# An antibody interface on a glyoxalase-family protein

The surface covered by the binder combines β-strands, a largely hydrophobic helical patch and exposed loops. It belongs to a Glyoxalase/Bleomycin resistance protein/Dioxygenase superfamily protein from Geodermatophilaceae, and the binder is an antibody Fv.

Target sequence: MRAGDLYHVGIVTDDLDGVRDEMSELLGYEWTQEVTARTAVCLLGVDTALDLRLVYSRTTPRVELVASLPGNPVWTPAGGSGVHHLGYWSDDLAADRAELEERGFVAEALGQEPGGPAMWGYFAREGAPRIELVSRAMQEYMEQSWRA

Starting design: VH: DVQLQESGPSLVKPSQTLSLTCSVTGDTNIFDQYSWIRKFPGNRLEYMGYVLFFDSPAYNPSLKSRISITRDTSKNQYYLDLNSVTTEDTATYYCANDNLLYWGQGTLVTVSA VL: DIVLTQSPATLSVTPGNSVSLSCRASQSVGNSLHWYQQKSHESPRLLIKYATTLESGIPSRFSGSGSGTDFTLSINSVETEDFGMYFCQQGISVLITFGGGTKLEIK

Backbone model:
């Protein structure tokens, strides 16, 4: 991963509709169709499925808004600035994960089917920004959806 | 509105491949995912699997060696292939969206010699 | 696998009476439990999502309660159109599973 692979800033919010409307009115953001997707996640080491509700800005620099999940330790609004994560494309997610883990980051959530490869992940370390890695195998599909 | 319709043969011989098509109309969201579910005689429902929007499938482990789920986005169609069928694969086959709100009408497939 | 056990297997009721159908999970599913109705020769129809939320277009005589492992579907003043099969479904695990069903029939 490299600085040039940063493609979105992620915000987790208790009020997705309200944040979306305010960013549209105040800053002129335009948005994709909202998505609710049942997503396989290894959450803190436990395979589960989450219903994620999210939207991407069509406007760049790209913003992702994700609805918080009550009681979930990862999908909860960030304090301070309100930025939850920085999202990077990864050409080799396993290698990038290993590098982050060597530097003390912990994989909080991995987007994977049980026993399958991780296609994305959230990585956290105290005192550092939360990093999302997203496999570049998903890039063309996601970019098509953003243009639609 | 989203509408789903299953199509394919109603009779398949043992050891052959069962192949079904789910045709979807009215859905413009490419992140939507579609699943296959079957209902056996005796009313037992079994979730079979789905294919992700980036063409990566996810399968019920009990079927993993025999099942293939694919899609053709240009036709908005989703395909089920179940290999090496036996009479125990006789069921009504449904496609449904990922939150299981919209279901097709179902198609009965009988596996018989 | 998360096993969902529905009881009773068959429930006979006179229209106008109220009934409750039970679904018990082998482990906690939080609120990720959903209820379906299926009449003969029809597709399953979602009634209740996330244990308690009535799906749009479903009559208010249907309601759901419970969390964790014990869930109930209630039908207040059963109507003749309500007879058929009822299934619960968990969605907390990647492998979706269904209960064995309760048949609601006329007494």
């Amino acid at each position: 991963m490299r600085a040039g692979d940063l493609y979105h800033v992620g915000i987790v919010t208790d009020d997705l509709d309200g944040v979306r409307d305010e960013m549209s009115e105040l800053l002129g953001y335009e948005w994709t169709q909202e998505v609710t997707a049942r997503t396989a996640v290894c959450l803190l080491g436990v395979d589960t499925a989450l219903d994620l509700r999210l939207v991407y800005s069509r406007t760049t620099p790209r913003v992702e808004l994700v609805a918080s999940l009550p009681g979930n330790p990862v999908w909860t609004p960030a304090g301070g600035s309100g930025v939850h994560h920085l999202g990077y494309w990864s050409d080799d997610l396993a290698a990038d994960r290993a590098e982050l883990e060597e530097r003390g980051f912990v994989a909080e959530a991995l987007g994977q089917e049980p026993g399958g490869p991780a296609m994305w992940g959230y990585f956290a370390r105290e005192g550092a920004p939360r990093i999302e890695l997203v496999s570049r195998a998903m890039q063309e599909y996601m970019e098509q959806s953003w243009r639609a | 509105d989203v509408q789903l319709q299953e199509s394919g043969p109603s009779l398949v011989k043992p050891s052959q491949t069962l192949s079904l098509t789910c045709s979807v109309t009215g859905d413009t969201n490419i992140f939507d995912q579609y699943s296959w579910i079957r209902k056996f005689p005796g009313n037992r429902l079994e979730y079979m699997g789905y294919v992700l929007f980036f063409d990566s499938p996810a399968y019920n482990p009990s079927l993993k060696s025999r099942i293939s789920i694919t899609r053709d986005t240009s036709k908005n169609q989703y395909y089920l292939d179940l290999n090496s069928v036996t009479t125990e694969d006789t069921a009504t086959y449904y496609c449904a969206n990922d939150n299981l709100l919209y279901w097709g009408q179902g198609t009965l497939v009988t596996v018989s010699a | 696998d998360i096993v969902l056990t529905q009881s009773p297997a068959t429930l006979s009721v006179t229209p106008g009476n109220s009934v409750s159908l039970s679904c018990r999970a082998s482990q906690s599913v939080g609120n990720s439990l959903h209820w379906y109705q299926q009449k003969s020769h029809e597709s399953p129809r979602l009634l209740i999502k996330y244990a308690t939320t009535l799906e749009s277009g479903i009559p208010s005589r249907f309601s759901g309660s419970g969390s964790g492992t014990d869930f109930t579907l209630s039908i207040n003043s059963v109507e003749t159109e309500d007879f058929g099969m009822y299934f619960c479904q968990q969605g907390i695990s990647v492998l979706i599973t269904f209960g064995g069903g309760t048949k609601l029939e006329i007494k």

Binder residues are labelled heavy or light and numbered sequentially along each chain. All structures and outcomes come from comparing computer-predicted interfaces, and none is measured.

## The rim and the helical patch

The first design combines heavy N29H and light Y50I. At the start, heavy N29 rests against target Q33, and light Y50 hydrogen-bonds to target D51. The result is expected to be a far weaker binder than the starting design, and it cannot be placed reliably on the target. Isoleucine cannot keep the bond to the aspartate, although either mutation could be responsible.

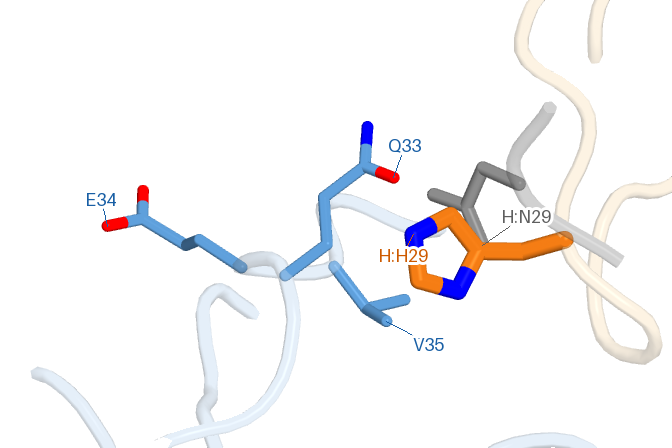
Heavy N29H near target Q33, E34 and V35, with the old side chain gray, the new one orange and target residues blue. Only one of the repeated predictions is pictured each time, with dashes for its possible hydrogen bonds; the text follows the consensus of the predictions, so the two can differ.

Heavy I30Q and F53I alter residues lying on the helical patch, the former against target Y141, Q144 and S145, the latter against target M138, Y141 and M142. A much weaker binder is expected, with no dependable pose. Adding polarity while removing a ring probably covers this patch less well.

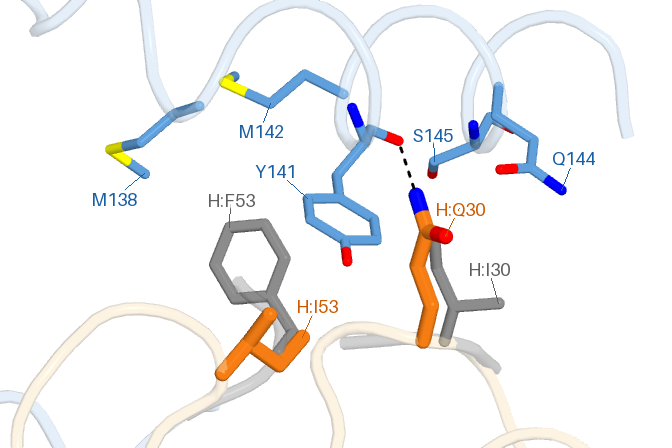
Heavy I30Q and F53I beside target M138, Y141, M142, Q144 and S145.

Heavy D55T replaces an aspartate that both touches and hydrogen-bonds to target Y141. This mutation alone is expected to give a far weaker binder. Its contacts are uncertain, but a β-branched residue may distort this part of CDR-H2.

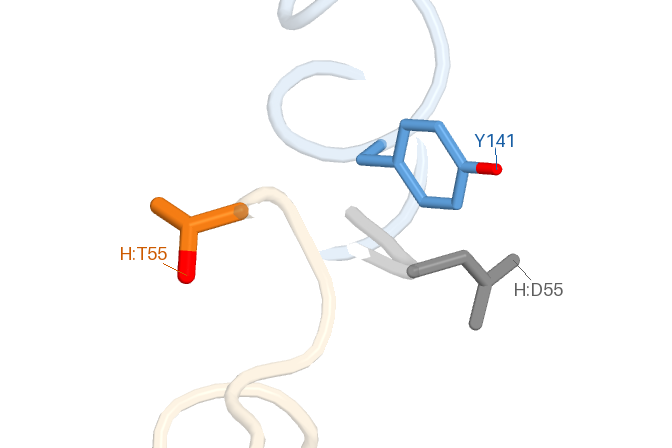
Heavy D55T overlaid on the earlier pose, beside target Y141.

## Around target E113 and R38

Heavy Y50F and light Y50K replace tyrosines that hydrogen-bond to target E113 and D51, respectively. The expectation is a much weaker binder, whose position is unresolved. As in the first design, light Y50 is lost, which suggests that it matters without isolating its effect.

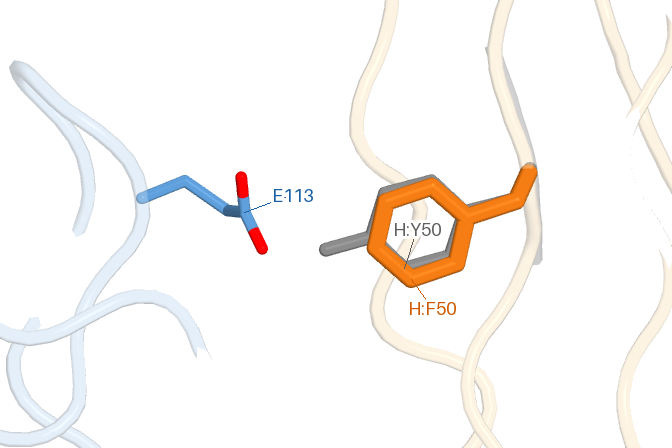
Heavy Y50F overlaid on the earlier pose, beside target E113.

Heavy Y50K puts lysine in place of the tyrosine bonded to target E113. This design is expected to be a stronger binder and becomes the running best. The lysine hydrogen-bonds to the backbone of target R38, despite the nearby like charge. The backbones of heavy G26 and T28 gain bonds to target Q33, and heavy N29 bonds to target S145. Meanwhile, light G91 loses its bond to target R38, and heavy D55 leaves target Y141. The benefit may therefore come from a resettling of the whole interface, in which the heavy D55 contact is dispensable.

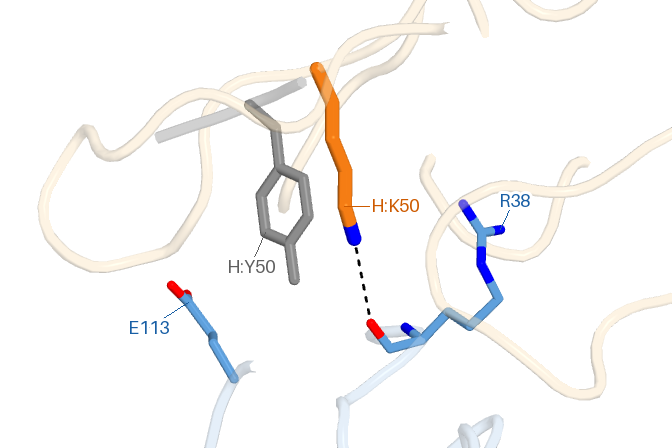
Heavy Y50K with target R38 and E113.

On this background come heavy P57K, at a position without persistent target contact, and light I96M, whose isoleucine lies against target R38. A stronger binder is expected, and both mutations are carried forward. The lysine makes no lasting contact either, while the methionine stays on target R38, where its flexibility may suit the arginine's long aliphatic stem. Heavy F54 gains packing and a backbone bond with target E113. Heavy N29 trades its bond to target S145 for the backbone of target T36, and the recently gained backbone bonds to target Q33 disappear. Neither mutation can be credited alone.

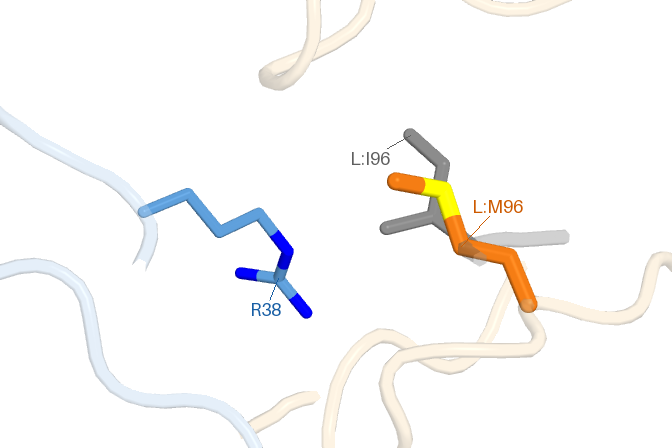
Light I96M beside target R38.

The next design carries heavy Q33K and F53D. Heavy Q33 hydrogen-bonds to the backbone of target R38, while heavy F53 now lies on target Y141 and bonds through its backbone to target E113. Against the running best, it is expected to be a far weaker binder, and no trustworthy complex emerges. Each new charge may be repelled, the lysine by target R38 and the aspartate by target E113.

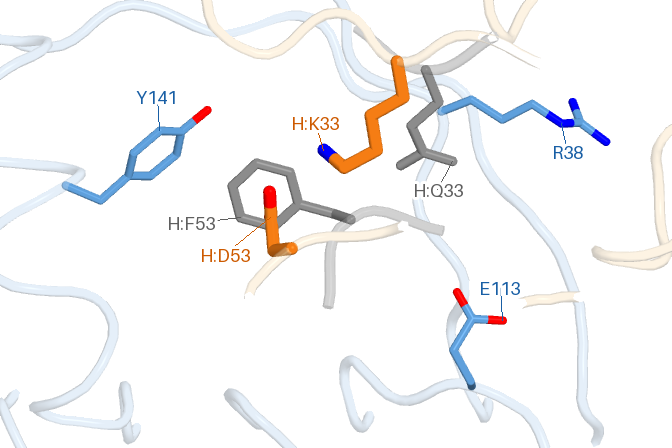
Heavy F53D and Q33K with target R38, E113 and Y141.

Heavy L52K and light I92K replace a leucine that touches target E113 and an isoleucine whose backbone bonds to target T48 and A49. The pair is expected to make a much weaker binder, with no settled placement. Lysine could in principle keep those backbone bonds, so lost nonpolar packing or altered loop shape is a plausible cause.

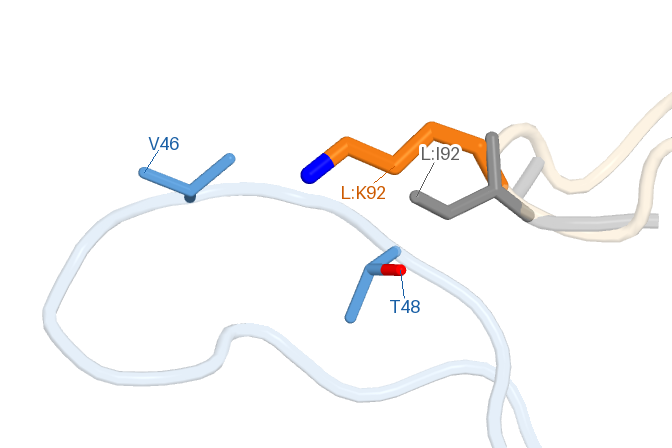
Light I92K near target V46 and T48.

## Between strand and helix

Heavy F31W enlarges a ring that contacts target V35, Y141 and S145, and light S93A trims a serine that only grazes target R38 and A49. The design is expected to be a stronger binder and takes over as the running best. Tryptophan keeps the old contacts, reaches target A37, M138 and M142, and hydrogen-bonds to target S145. The alanine's backbone bonds to target R38, while heavy N29 settles against target V35 and heavy F54 against target Y141. The indole plausibly fills the space between strand and helix better, though the alanine may share the credit.

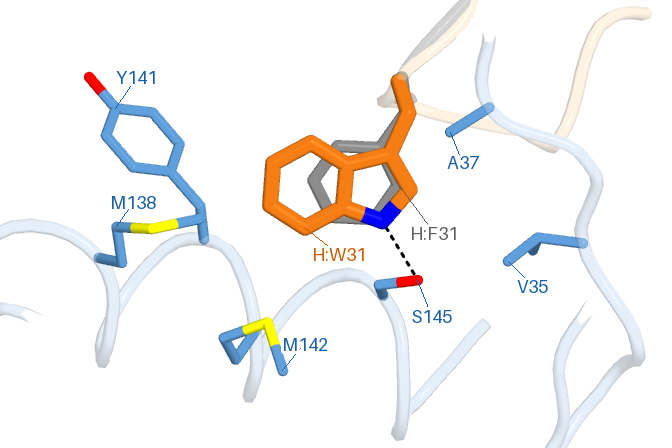
Heavy F31W among target V35, A37, M138, Y141, M142 and S145.

Heavy F54M changes a phenylalanine that sits against target E113, M119 and Y141, with its backbone bonded to the glutamate. A far weaker binder is expected, and its contacts cannot be assigned. Since methionine is also hydrophobic, the flat, rigid shape of the ring seems important.

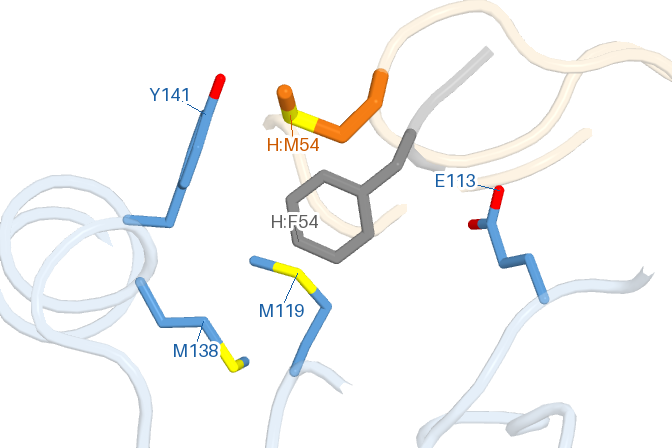
Heavy F54M overlaid on the earlier pose, with target E113, M119, M138 and Y141.

Heavy F54L replaces the same ring, together with heavy I30K at the isoleucine touching target Y141, Q144 and S145. This too is expected to be a much weaker binder, lacking a reliable pose. Leucine may be a poor substitute for the ring, and lysine may be costly to bury against the helix.

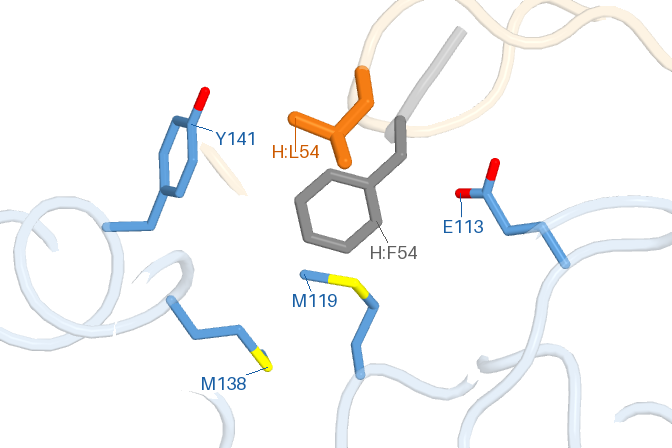
Heavy F54L superimposed on the earlier pose, near target E113, M119, M138 and Y141.

## CDR-H2 and the neighbouring loops

Heavy L52N exchanges the leucine lying against target E113 for a polar residue of similar size. The design is expected to be a weaker binder than the running best. The asparagine does hydrogen-bond to target E113, salt bridges join heavy K50 to target E113 and heavy D98 to target R38, and the light V94 backbone bonds to that arginine. However, hydrogen bonds are lost between heavy T28 and target Q33, heavy W31 and target S145, and the heavy F53 backbone and target E113. The new polar pairs, which must shed water to form, apparently do not repay these losses and the leucine's packing.

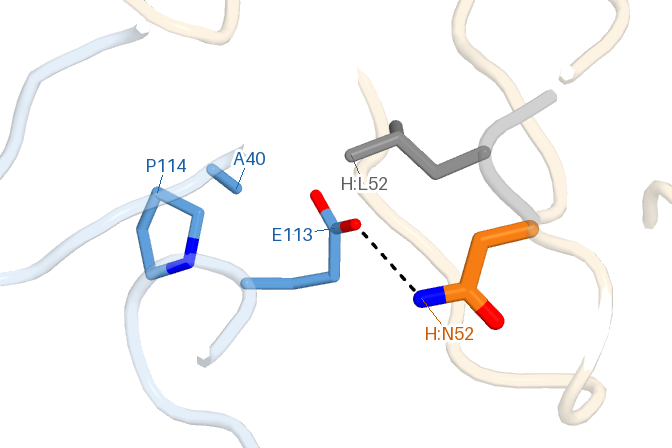
Heavy L52N with target A40, E113 and P114.

Heavy T28M removes the hydroxyl bonded to target Q33, while heavy F53Y adds one to the ring on target Y141. Together they are expected to yield a far weaker binder, and its orientation is uncertain. Either the missing hydrogen bond or a poorly accommodated tyrosine hydroxyl could account for this.

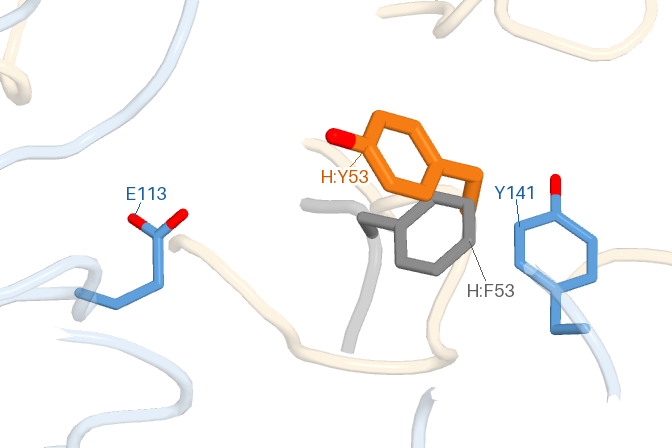
Heavy F53Y beside target E113 and Y141.

Heavy F54L returns with heavy D98A, changing the ring on target E113, M119 and Y141 and an aspartate resting against target R38. The expected outcome is a much weaker binder with no well-defined complex. Loss of the ring is again a likely cause, perhaps compounded by removing a negative charge beside the arginine.

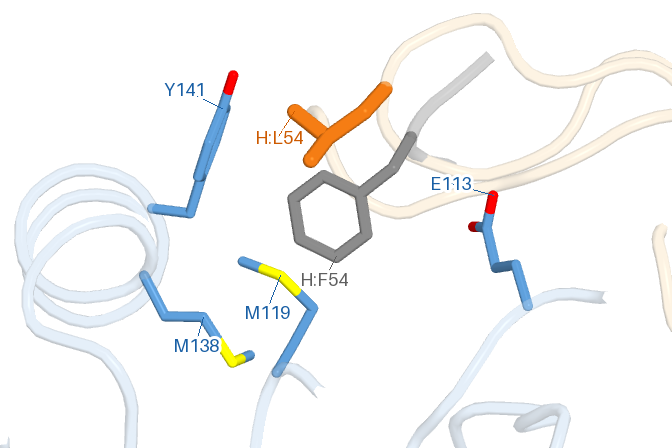
Heavy F54L laid onto the earlier pose, among target E113, M119, M138 and Y141.

Heavy I30H changes only the isoleucine against target Y141, Q144 and S145. It is expected to produce a far weaker binder, which cannot be positioned with confidence. Together with the designs containing glutamine or lysine here, it suggests that the site prefers an aliphatic side chain to a polar one.

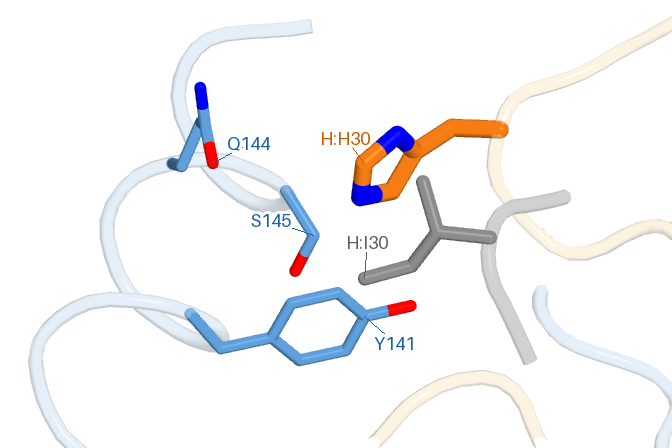
Heavy I30H beside target Y141, Q144 and S145.

Heavy L52R and S56D both alter residues touching target E113, which the serine also hydrogen-bonds through its backbone and side chain. A much weaker binder is expected, and the new contacts remain unknown. Although arginine could pair with the glutamate, it may be too bulky here, and aspartate would bring a like charge close.

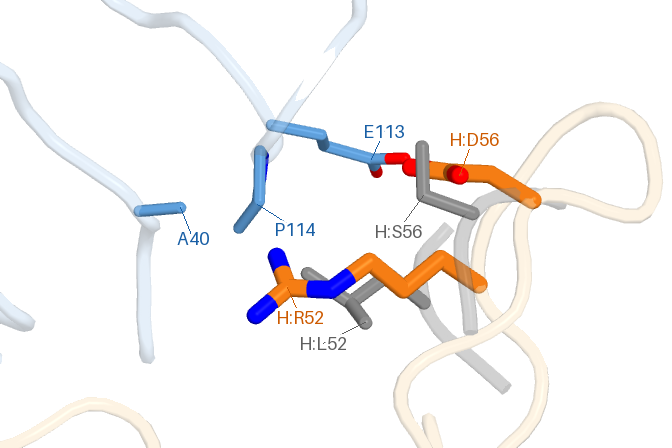
Heavy L52R and S56D overlaid on the earlier pose, with target A40, E113 and P114.

## The interface as a whole

The best design overall carries heavy F31W, Y50K and P57K with light S93A and I96M. It is expected to be a far stronger binder than the starting design, and its interface is predicted with confidence.

Final design: VH: DVQLQESGPSLVKPSQTLSLTCSVTGDTNIWDQYSWIRKFPGNRLEYMGKVLFFDSKAYNPSLKSRISITRDTSKNQYYLDLNSVTTEDTATYYCANDNLLYWGQGTLVTVSA VL: DIVLTQSPATLSVTPGNSVSLSCRASQSVGNSLHWYQQKSHESPRLLIKYATTLESGIPSRFSGSGSGTDFTLSINSVETEDFGMYFCQQGIAVLMTFGGGTKLEIK

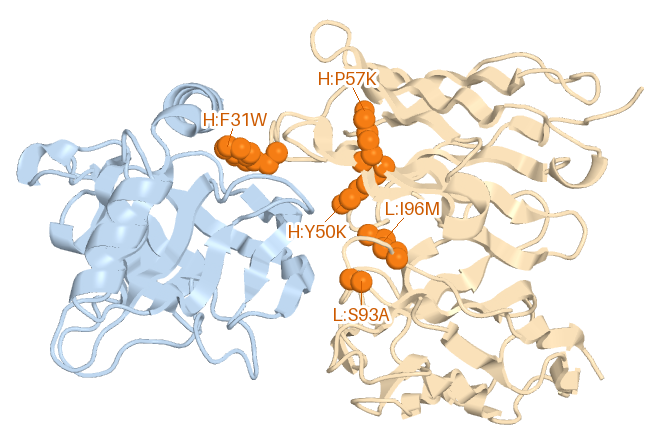
The final complex, with the target pale blue, the binder pale orange and side chains that differ from the start as orange spheres.

The predictions favor nonpolar cover for the helical patch around target Y141, with isoleucine at heavy 30, phenylalanines at heavy 53 and 54, and tryptophan at heavy 31 spanning strand and helix. At target E113 they favor leucine at heavy 52, a small hydrogen-bonding serine at heavy 56, and bonds from the CDR-H2 backbone.

Around target R38, the favored set is heavy Q33, K50 and D98 with light A93 and M96, although charge alone does not explain the lysine. Light Y50 bonds to target D51, the light I92 backbone to target T48 and A49, and heavy T28 to target Q33. Preferences drawn only from paired mutations remain tentative.

The predictions argue against polar residues at heavy 30 or 52, non-aromatic replacements at heavy 54 and, at least in the starting design, threonine at heavy 55. They also discourage adding polar pairs at the expense of existing packing and hydrogen bonds.